Interface mutations in a nanobody designed against Vampirovibrio TsaE

Target, the tRNA threonylcarbamoyltransferase complex ATPase subunit TsaE: MALLPHQSSFLIPSLADLALFCQTLAPFLQPGDVLALDGPLGAGKTTFTQNLLRVLGVQESVSSPTFVLMNEYASACGPVAHVDLYRLGPERADSLSHELTAMVDEGRSLLLVEWACYGAFLQDLITLQITIQPIFNDSETEATDMQDHAQRRVTLSANRPLTEALRRFERLP

Starting nanobody: EVQLVESGGGLVQTGDSLRLSCAASGSISRILAMAWFRQAPGKQRELVARVTIDDRTLYADFAKVRFTISRDTAKQTVYLQMSSLRPEDTAVYYCAVWSEDGYYWGQGTQVTVSS

Predicted structure:
Amino acid sequence: MALLPHQSSFLIPSLADLALFCQTLAPFLQPGDVLALDGPLGAGKTTFTQNLLRVLGVQESVSSPTFVLMNEYASACGPVAHVDLYRLGPERADSLSHELTAMVDEGRSLLLVEWACYGAFLQDLITLQITIQPIFNDSETEATDMQDHAQRRVTLSANRPLTEALRRFERLP
Amino acid sequence: EVQLVESGGGLVQTGDSLRLSCAASGSISRILAMAWFRQAPGKQRELVARVTIDDRTLYADFAKVRFTISRDTAKQTVYLQMSSLRPEDTAVYYCAVWSEDGYYWGQGTQVTVSS
Repeated sequence: MALLPHQSSFLIPSLADLALFCQTLAPFLQPGDVLALDGPLGAGKTTFTQNLLRVLGVQESVSSPTFVLMNEYASACGPVAHVDLYRLGPERADSLSHELTAMVDEGRSLLLVEWACYGAFLQDLITLQITIQPIFNDSETEATDMQDHAQRRVTLSANRPLTEALRRFERLP
Repeated sequence: EVQLVESGGGLVQTGDSLRLSCAASGSISRILAMAWFRQAPGKQRELVARVTIDDRTLYADFAKVRFTISRDTAKQTVYLQMSSLRPEDTAVYYCAVWSEDGYYWGQGTQVTVSS
């Protein structure tokens, strides 16, 4: 596995703050980055992804990649490939290995991969990893309180120093 | 509200230099990055250069040798020094600013390079 020695975890109290976290990180992304975005369903991966693409100047035209597996865009960081491995699962994620590895080898694209943990071939290629985990309190375990999934632990690991701009967010051990 | 004011564009000859500037005004939160983009007729908008709050720069391949991005933090201003201009550099040049509270675009300034 490639080393991602620059790691911090953050308390992100709402989806709005998750979007602010994304906005704060986006200008430090660059061509050739492979950004892995992991976390359970409902953790906010889609919100993060949509906000990231918007901040990078992608015209929001359309479809989630979940059913088509990959969407490609022109962006402020050059071409962006947005990939969602959820539907393939661990057993079939390697079906994209040739195409994604070729994009990485060109070094001109930003590769954004949801459910990257399913792609064994990607693990040595990841340059930034974001893991989003819901934080539940006692009230959030009740069936009738859907807003209780607001808080998240966000762990960012990177192959390069994290931006100081992230200091605005509360750190977790 | 935040306004981005670009200036310095115009009509020039092949081989000339231009300096673009873009000032951010209004109550803007901490600036994380400032950038220049360009869009030629019939083409997609593309990054020219970006500079971050950590003073890291990113240049498009076409810009690496001929263009220099810089900023003046006190004035909240970003500059693009363009040299050895070519007809293919003809485009509308846009300023972009990332701050802690938002992401902003300027209205653009036209650069036209004649043969």

The site centred on a helical stretch of the target containing T24, P27 and F28, against which the nanobody placed L32, A33, T52 and I53. Nanobody R50 hydrogen-bonded to the target backbone, CDR3 reached target V55 and R168, and the framework covered target A76. All structures and outcomes here were computed, and none was tested experimentally. Numbering is sequential along each chain, and all mutations were in the nanobody.

S29G was predicted to make the nanobody stick to the target more tightly than the starting design. Neither serine nor glycine at this CDR1 position touched the target consistently, so contacts did not explain the gain, though glycine may have let the loop settle more easily. This mutant became the best design so far, and S29G was carried forward.

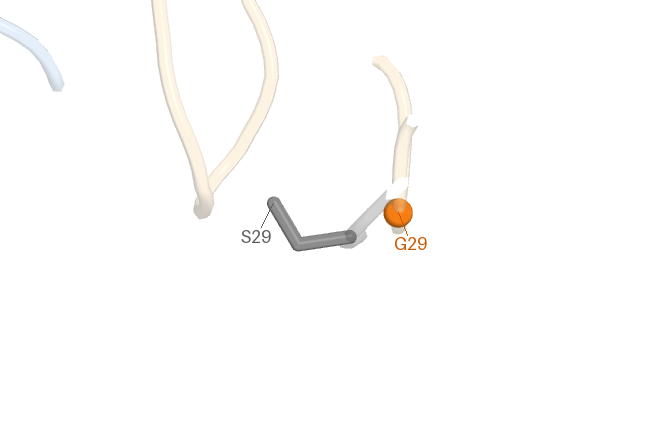
S29G, with no target residue near enough to draw; close-ups show old side chains in gray, new ones in orange and target residues in blue. Only one of the repeated predictions is pictured each time, with dashes for its possible hydrogen bonds; the description keeps to bonds found in a majority of the models.

The A33L+R50I+S99Y mutant's predicted engagement with the target faded sharply relative to the best design so far, and it could not be placed reliably. A33 had rested on target P27, R50 in CDR2 had hydrogen-bonded to the backbone of target P27 and L29, and the S99 backbone had bonded to target Q23. Isoleucine cannot replace arginine's hydrogen bonds, and the other substitutions added bulk, but their effects were inseparable.

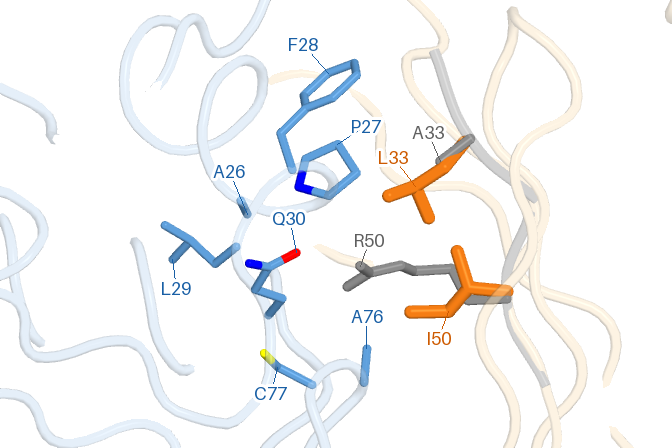
R50I and A33L overlaid on the earlier pose, near target P27, F28 and L29.

When introduced into the best design so far, R50P+G102P+Y103L greatly impaired predicted binding, leaving the pose uncertain. In CDR3, Y103 had lain against target Q23 and V55, while G102 only grazed Q23. Losing the arginine and the aromatic ring, or stiffening the backbone with prolines, could each have contributed.

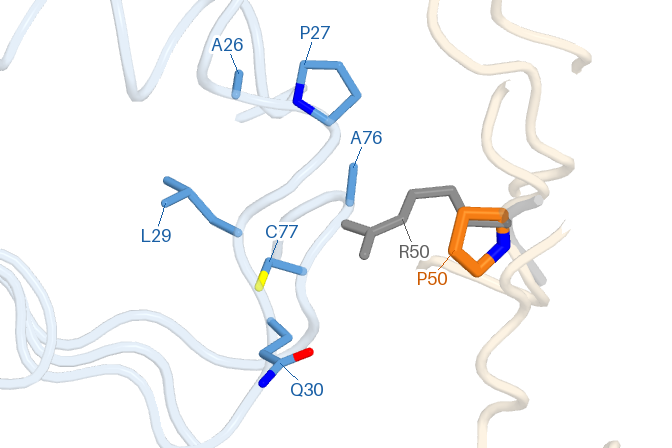
R50P overlaid on the earlier pose, near target P27 and L29.

L32E+R50K+Y103I was predicted to make the nanobody stick much less tightly, with no dependable binding arrangement. L32 had nestled against target T24 and F28, a largely nonpolar patch probably ill suited to glutamate. Lysine kept the charge of R50 but lacked its broad hydrogen-bonding guanidinium group, and isoleucine lacked the flat face of Y103.

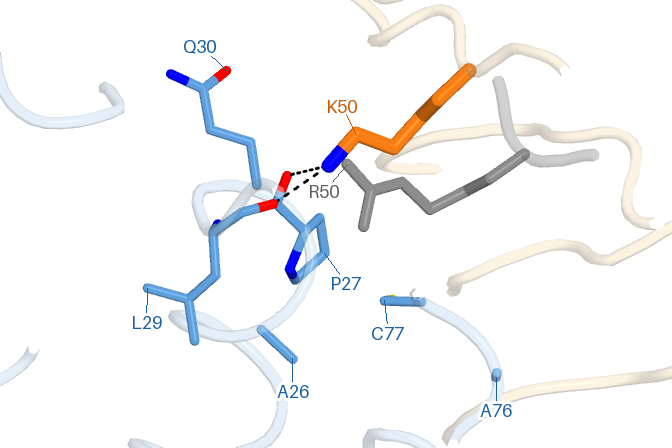
R50K beside target A26, P27 and L29.

The A33M+D101Y+G102H mutant's computed engagement fell steeply, and its position on the target was unresolved. Methionine may have been too long for the space alanine filled against target P27. D101 had only brushed target Q23 and R168, and G102 only Q23, so large rings there may have disturbed CDR3.

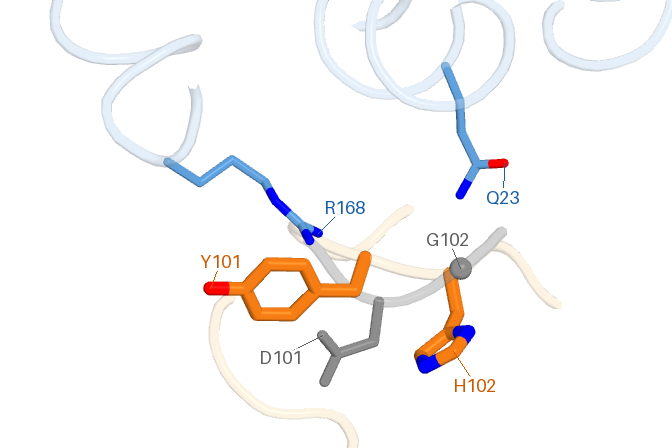
D101Y and G102H near target Q23 and R168.

Introducing R56L+L58E+Y103H severely weakened predicted binding and gave no trustworthy pose. In CDR2, R56 had hydrogen-bonded to the backbone of target L162 while sitting near the like charge of target R160. Leucine removed both the bond and the possible repulsion. The other mutations put more polar side chains where L58 had met target P31 and Y103 had met target V55, plausibly a poor match for those hydrophobic residues.

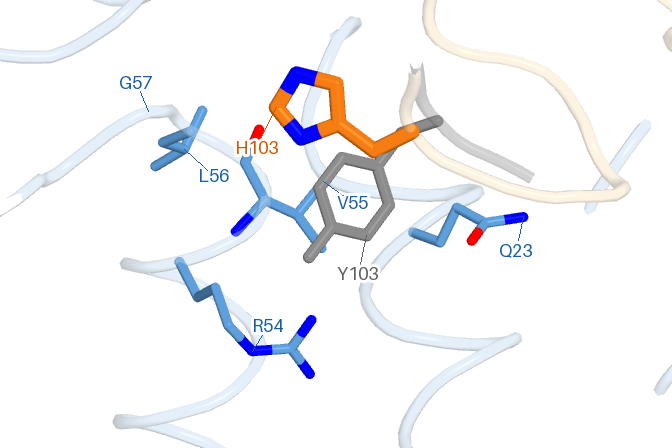
Y103H overlaid on the earlier pose, near target Q23 and V55.

A33V+E100Y+G102P was expected to loosen the nanobody's hold considerably, and no convincing complex emerged. E100 in CDR3 had lain along target R168 and formed a backbone hydrogen bond with it. Tyrosine removed a negative charge beside that arginine, valine may have crowded target P27, and proline may have reshaped the loop.

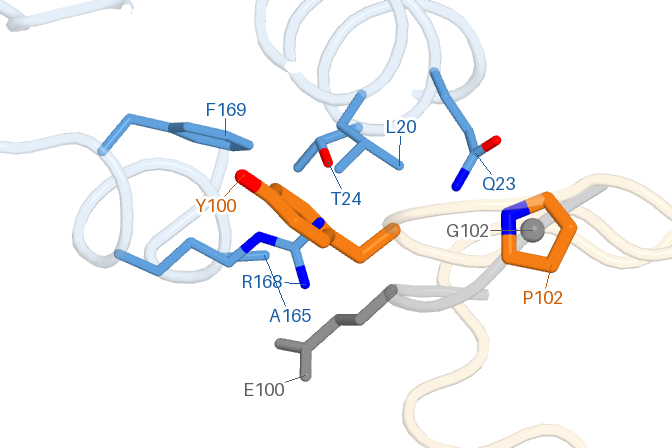
E100Y and G102P overlaid on the earlier pose, near target Q23 and R168.

The I53N+R56D+Y103Q mutant's predicted engagement dropped markedly, although its contacts could still be traced. I53 had pressed against target F28, which asparagine hardly reached. D56 lost the bond to target L162 and merely skimmed target Q30. Q103 still touched target V55 and added a hydrogen bond to its backbone, which apparently could not offset the lost contacts.

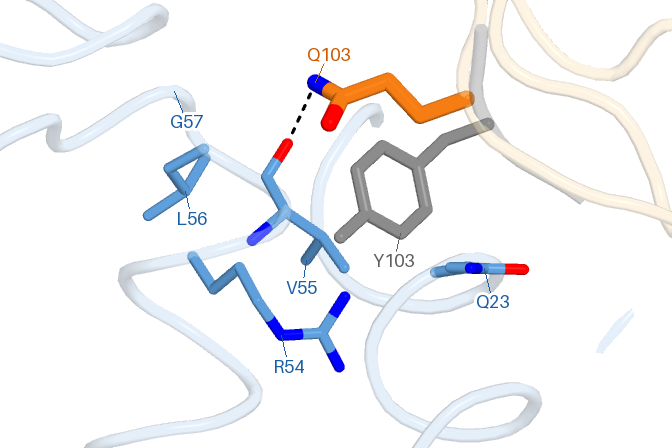
Y103Q beside target R54, V55 and L56.

Once in the nanobody, I53D+S99T+E100D strongly impaired modelled binding, and the docking became unreliable. Aspartate at 53 put a charge where isoleucine had met the ring of target F28, a plausible penalty. The CDR3 changes were conservative, but branching at 99 or shortening at 100 could have upset the backbone bonds to target Q23 and R168.

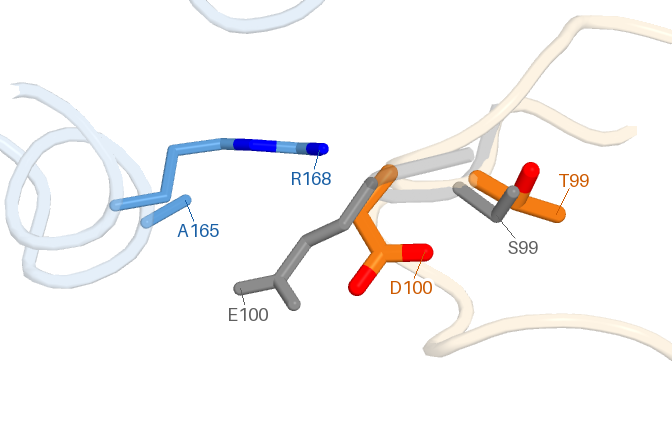
E100D and S99T near target A165 and R168.

T52F+E100I+Y103L was predicted to make the nanobody stick far less tightly, without a well-defined pose. T52 already touched target F28, so phenylalanine may not have fitted. The mutant also gave up the acid beside target R168 and the ring against target V55.

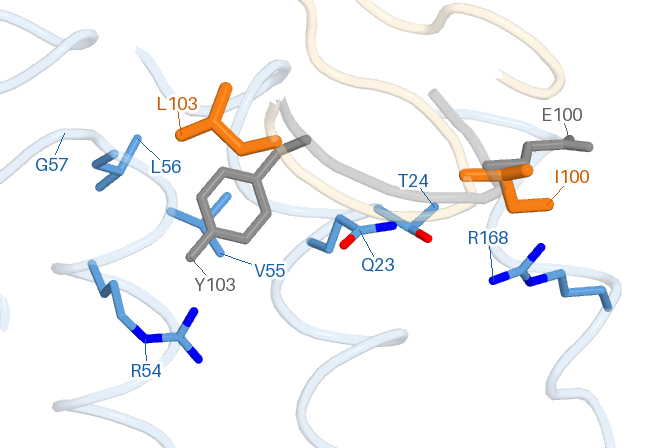
Y103L and E100I overlaid on the earlier pose, near target V55 and R168.

The L32W mutant's predicted engagement faded drastically, and it had no reliable placement. As a lone mutation, it showed that this CDR1 position mattered. Tryptophan is also hydrophobic, so its size or shape probably failed to suit the space leucine occupied against target T24 and F28.

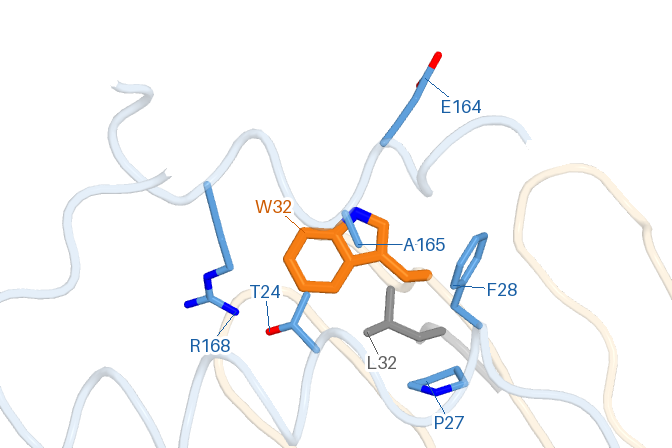
L32W beside target T24, P27 and F28.

Introducing L32F+T52Y+I53Y greatly reduced computed binding and left the arrangement in doubt. All of the original side chains had contacted target F28. Aromatic rings can stack with phenylalanine, but here they more likely overfilled the space around it, consistent with L32W.

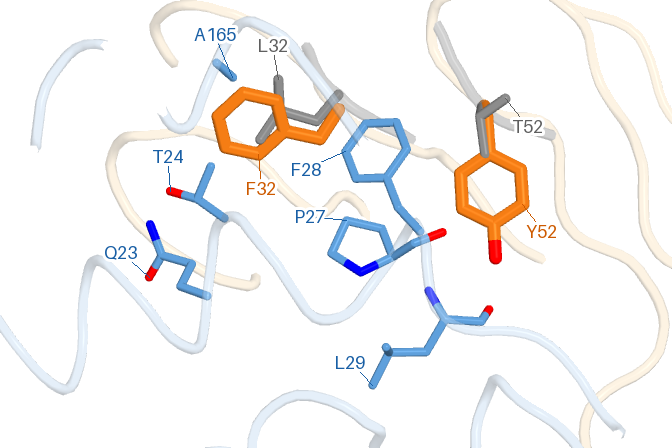
L32F and T52Y overlaid on the earlier pose, near target T24 and F28.

G102K was predicted to make the nanobody stick much less tightly. Lysine, like glycine, made only glancing contact with target Q23, but neighbouring contacts shifted. The D101 backbone gained a hydrogen bond to Q23, while nanobody W98 lost its bond to the backbone of target V55. This suggested that glycine permitted a CDR3 shape that positioned W98, which would also fit the losses in mutants carrying proline or histidine at 102.

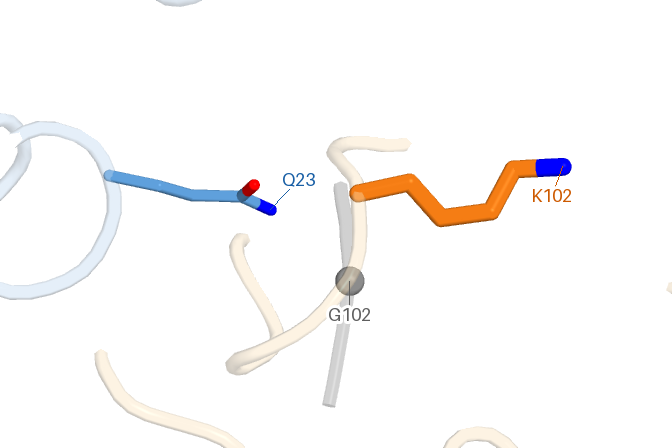
G102K beside target Q23.

The R50K+I53L+E100I mutant's modelled engagement declined sharply, with no credible pose. Keeping the charge at 50 and the hydrophobicity at 53 did not preserve the interface. The precise fit against the target backbone and F28 may have mattered, but the simultaneous loss of glutamate beside target R168 prevented attribution.

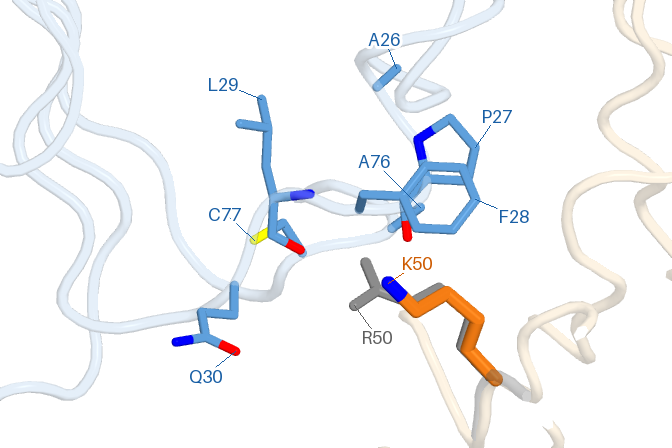
R50K overlaid on the earlier pose, near target P27 and L29.

When introduced into the best design so far, D55G+D101E+Y103F greatly improved predicted binding. Whereas D101 had scarcely reached target R168, the longer E101 formed a salt bridge with it. F103 gave up tyrosine's contact with target Q23 but stayed against target V55, a nonpolar partner suited to a plain ring. Position 55 in CDR2 made no lasting contact before or after, and nanobody R50 gained packing against target P27. The salt bridge was a plausible source of the gain, although no mutation was isolated. All three were kept.

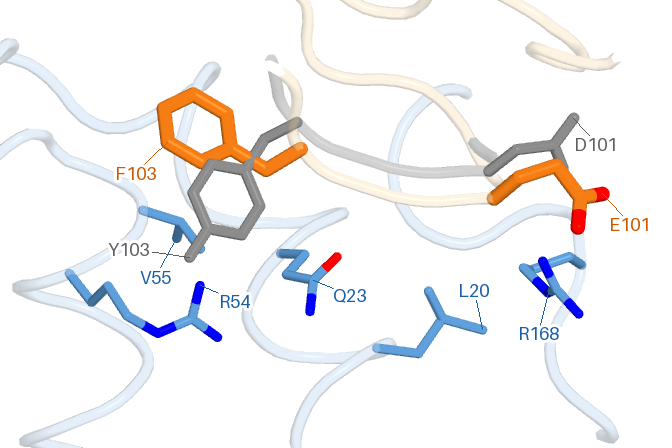
Y103F and D101E near target Q23, V55 and R168.

The best design overall carried S29G+D55G+D101E+Y103F. It was predicted to bind far better than the starting nanobody, with a confidently modelled interface.

Final nanobody: EVQLVESGGGLVQTGDSLRLSCAASGSIGRILAMAWFRQAPGKQRELVARVTIDGRTLYADFAKVRFTISRDTAKQTVYLQMSSLRPEDTAVYYCAVWSEEGFYWGQGTQVTVSS

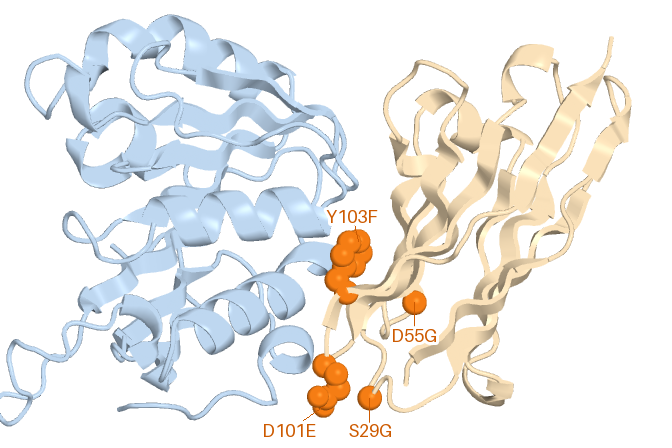
The final complex, with the target in pale blue, the nanobody in pale orange and side chains that differ from the start as orange spheres.

For this target, the predictions favored compact, mostly nonpolar side chains around its T24, P27 and F28, supplied by nanobody L32, A33, T52 and I53, with L58 against target P31. They favored arginine at 50 to hydrogen-bond to the backbone of target P27 and L29. In CDR3, they favored glutamates at 100 and 101 beside target R168, glycine at 102, and W98 and a six-membered aromatic ring at 103 against target V55. The final model also placed framework F37 and L47 on target A76, and paired nanobody R30 with target E164, though these positions were never varied.

The predictions disfavored larger residues at 33, aromatic rings or charges around target F28, replacement of R50 even by lysine, and aliphatic or small polar residues at 103. Only the penalties for L32W and G102K were seen in isolation, so the other preferences remain inferences from combined mutations.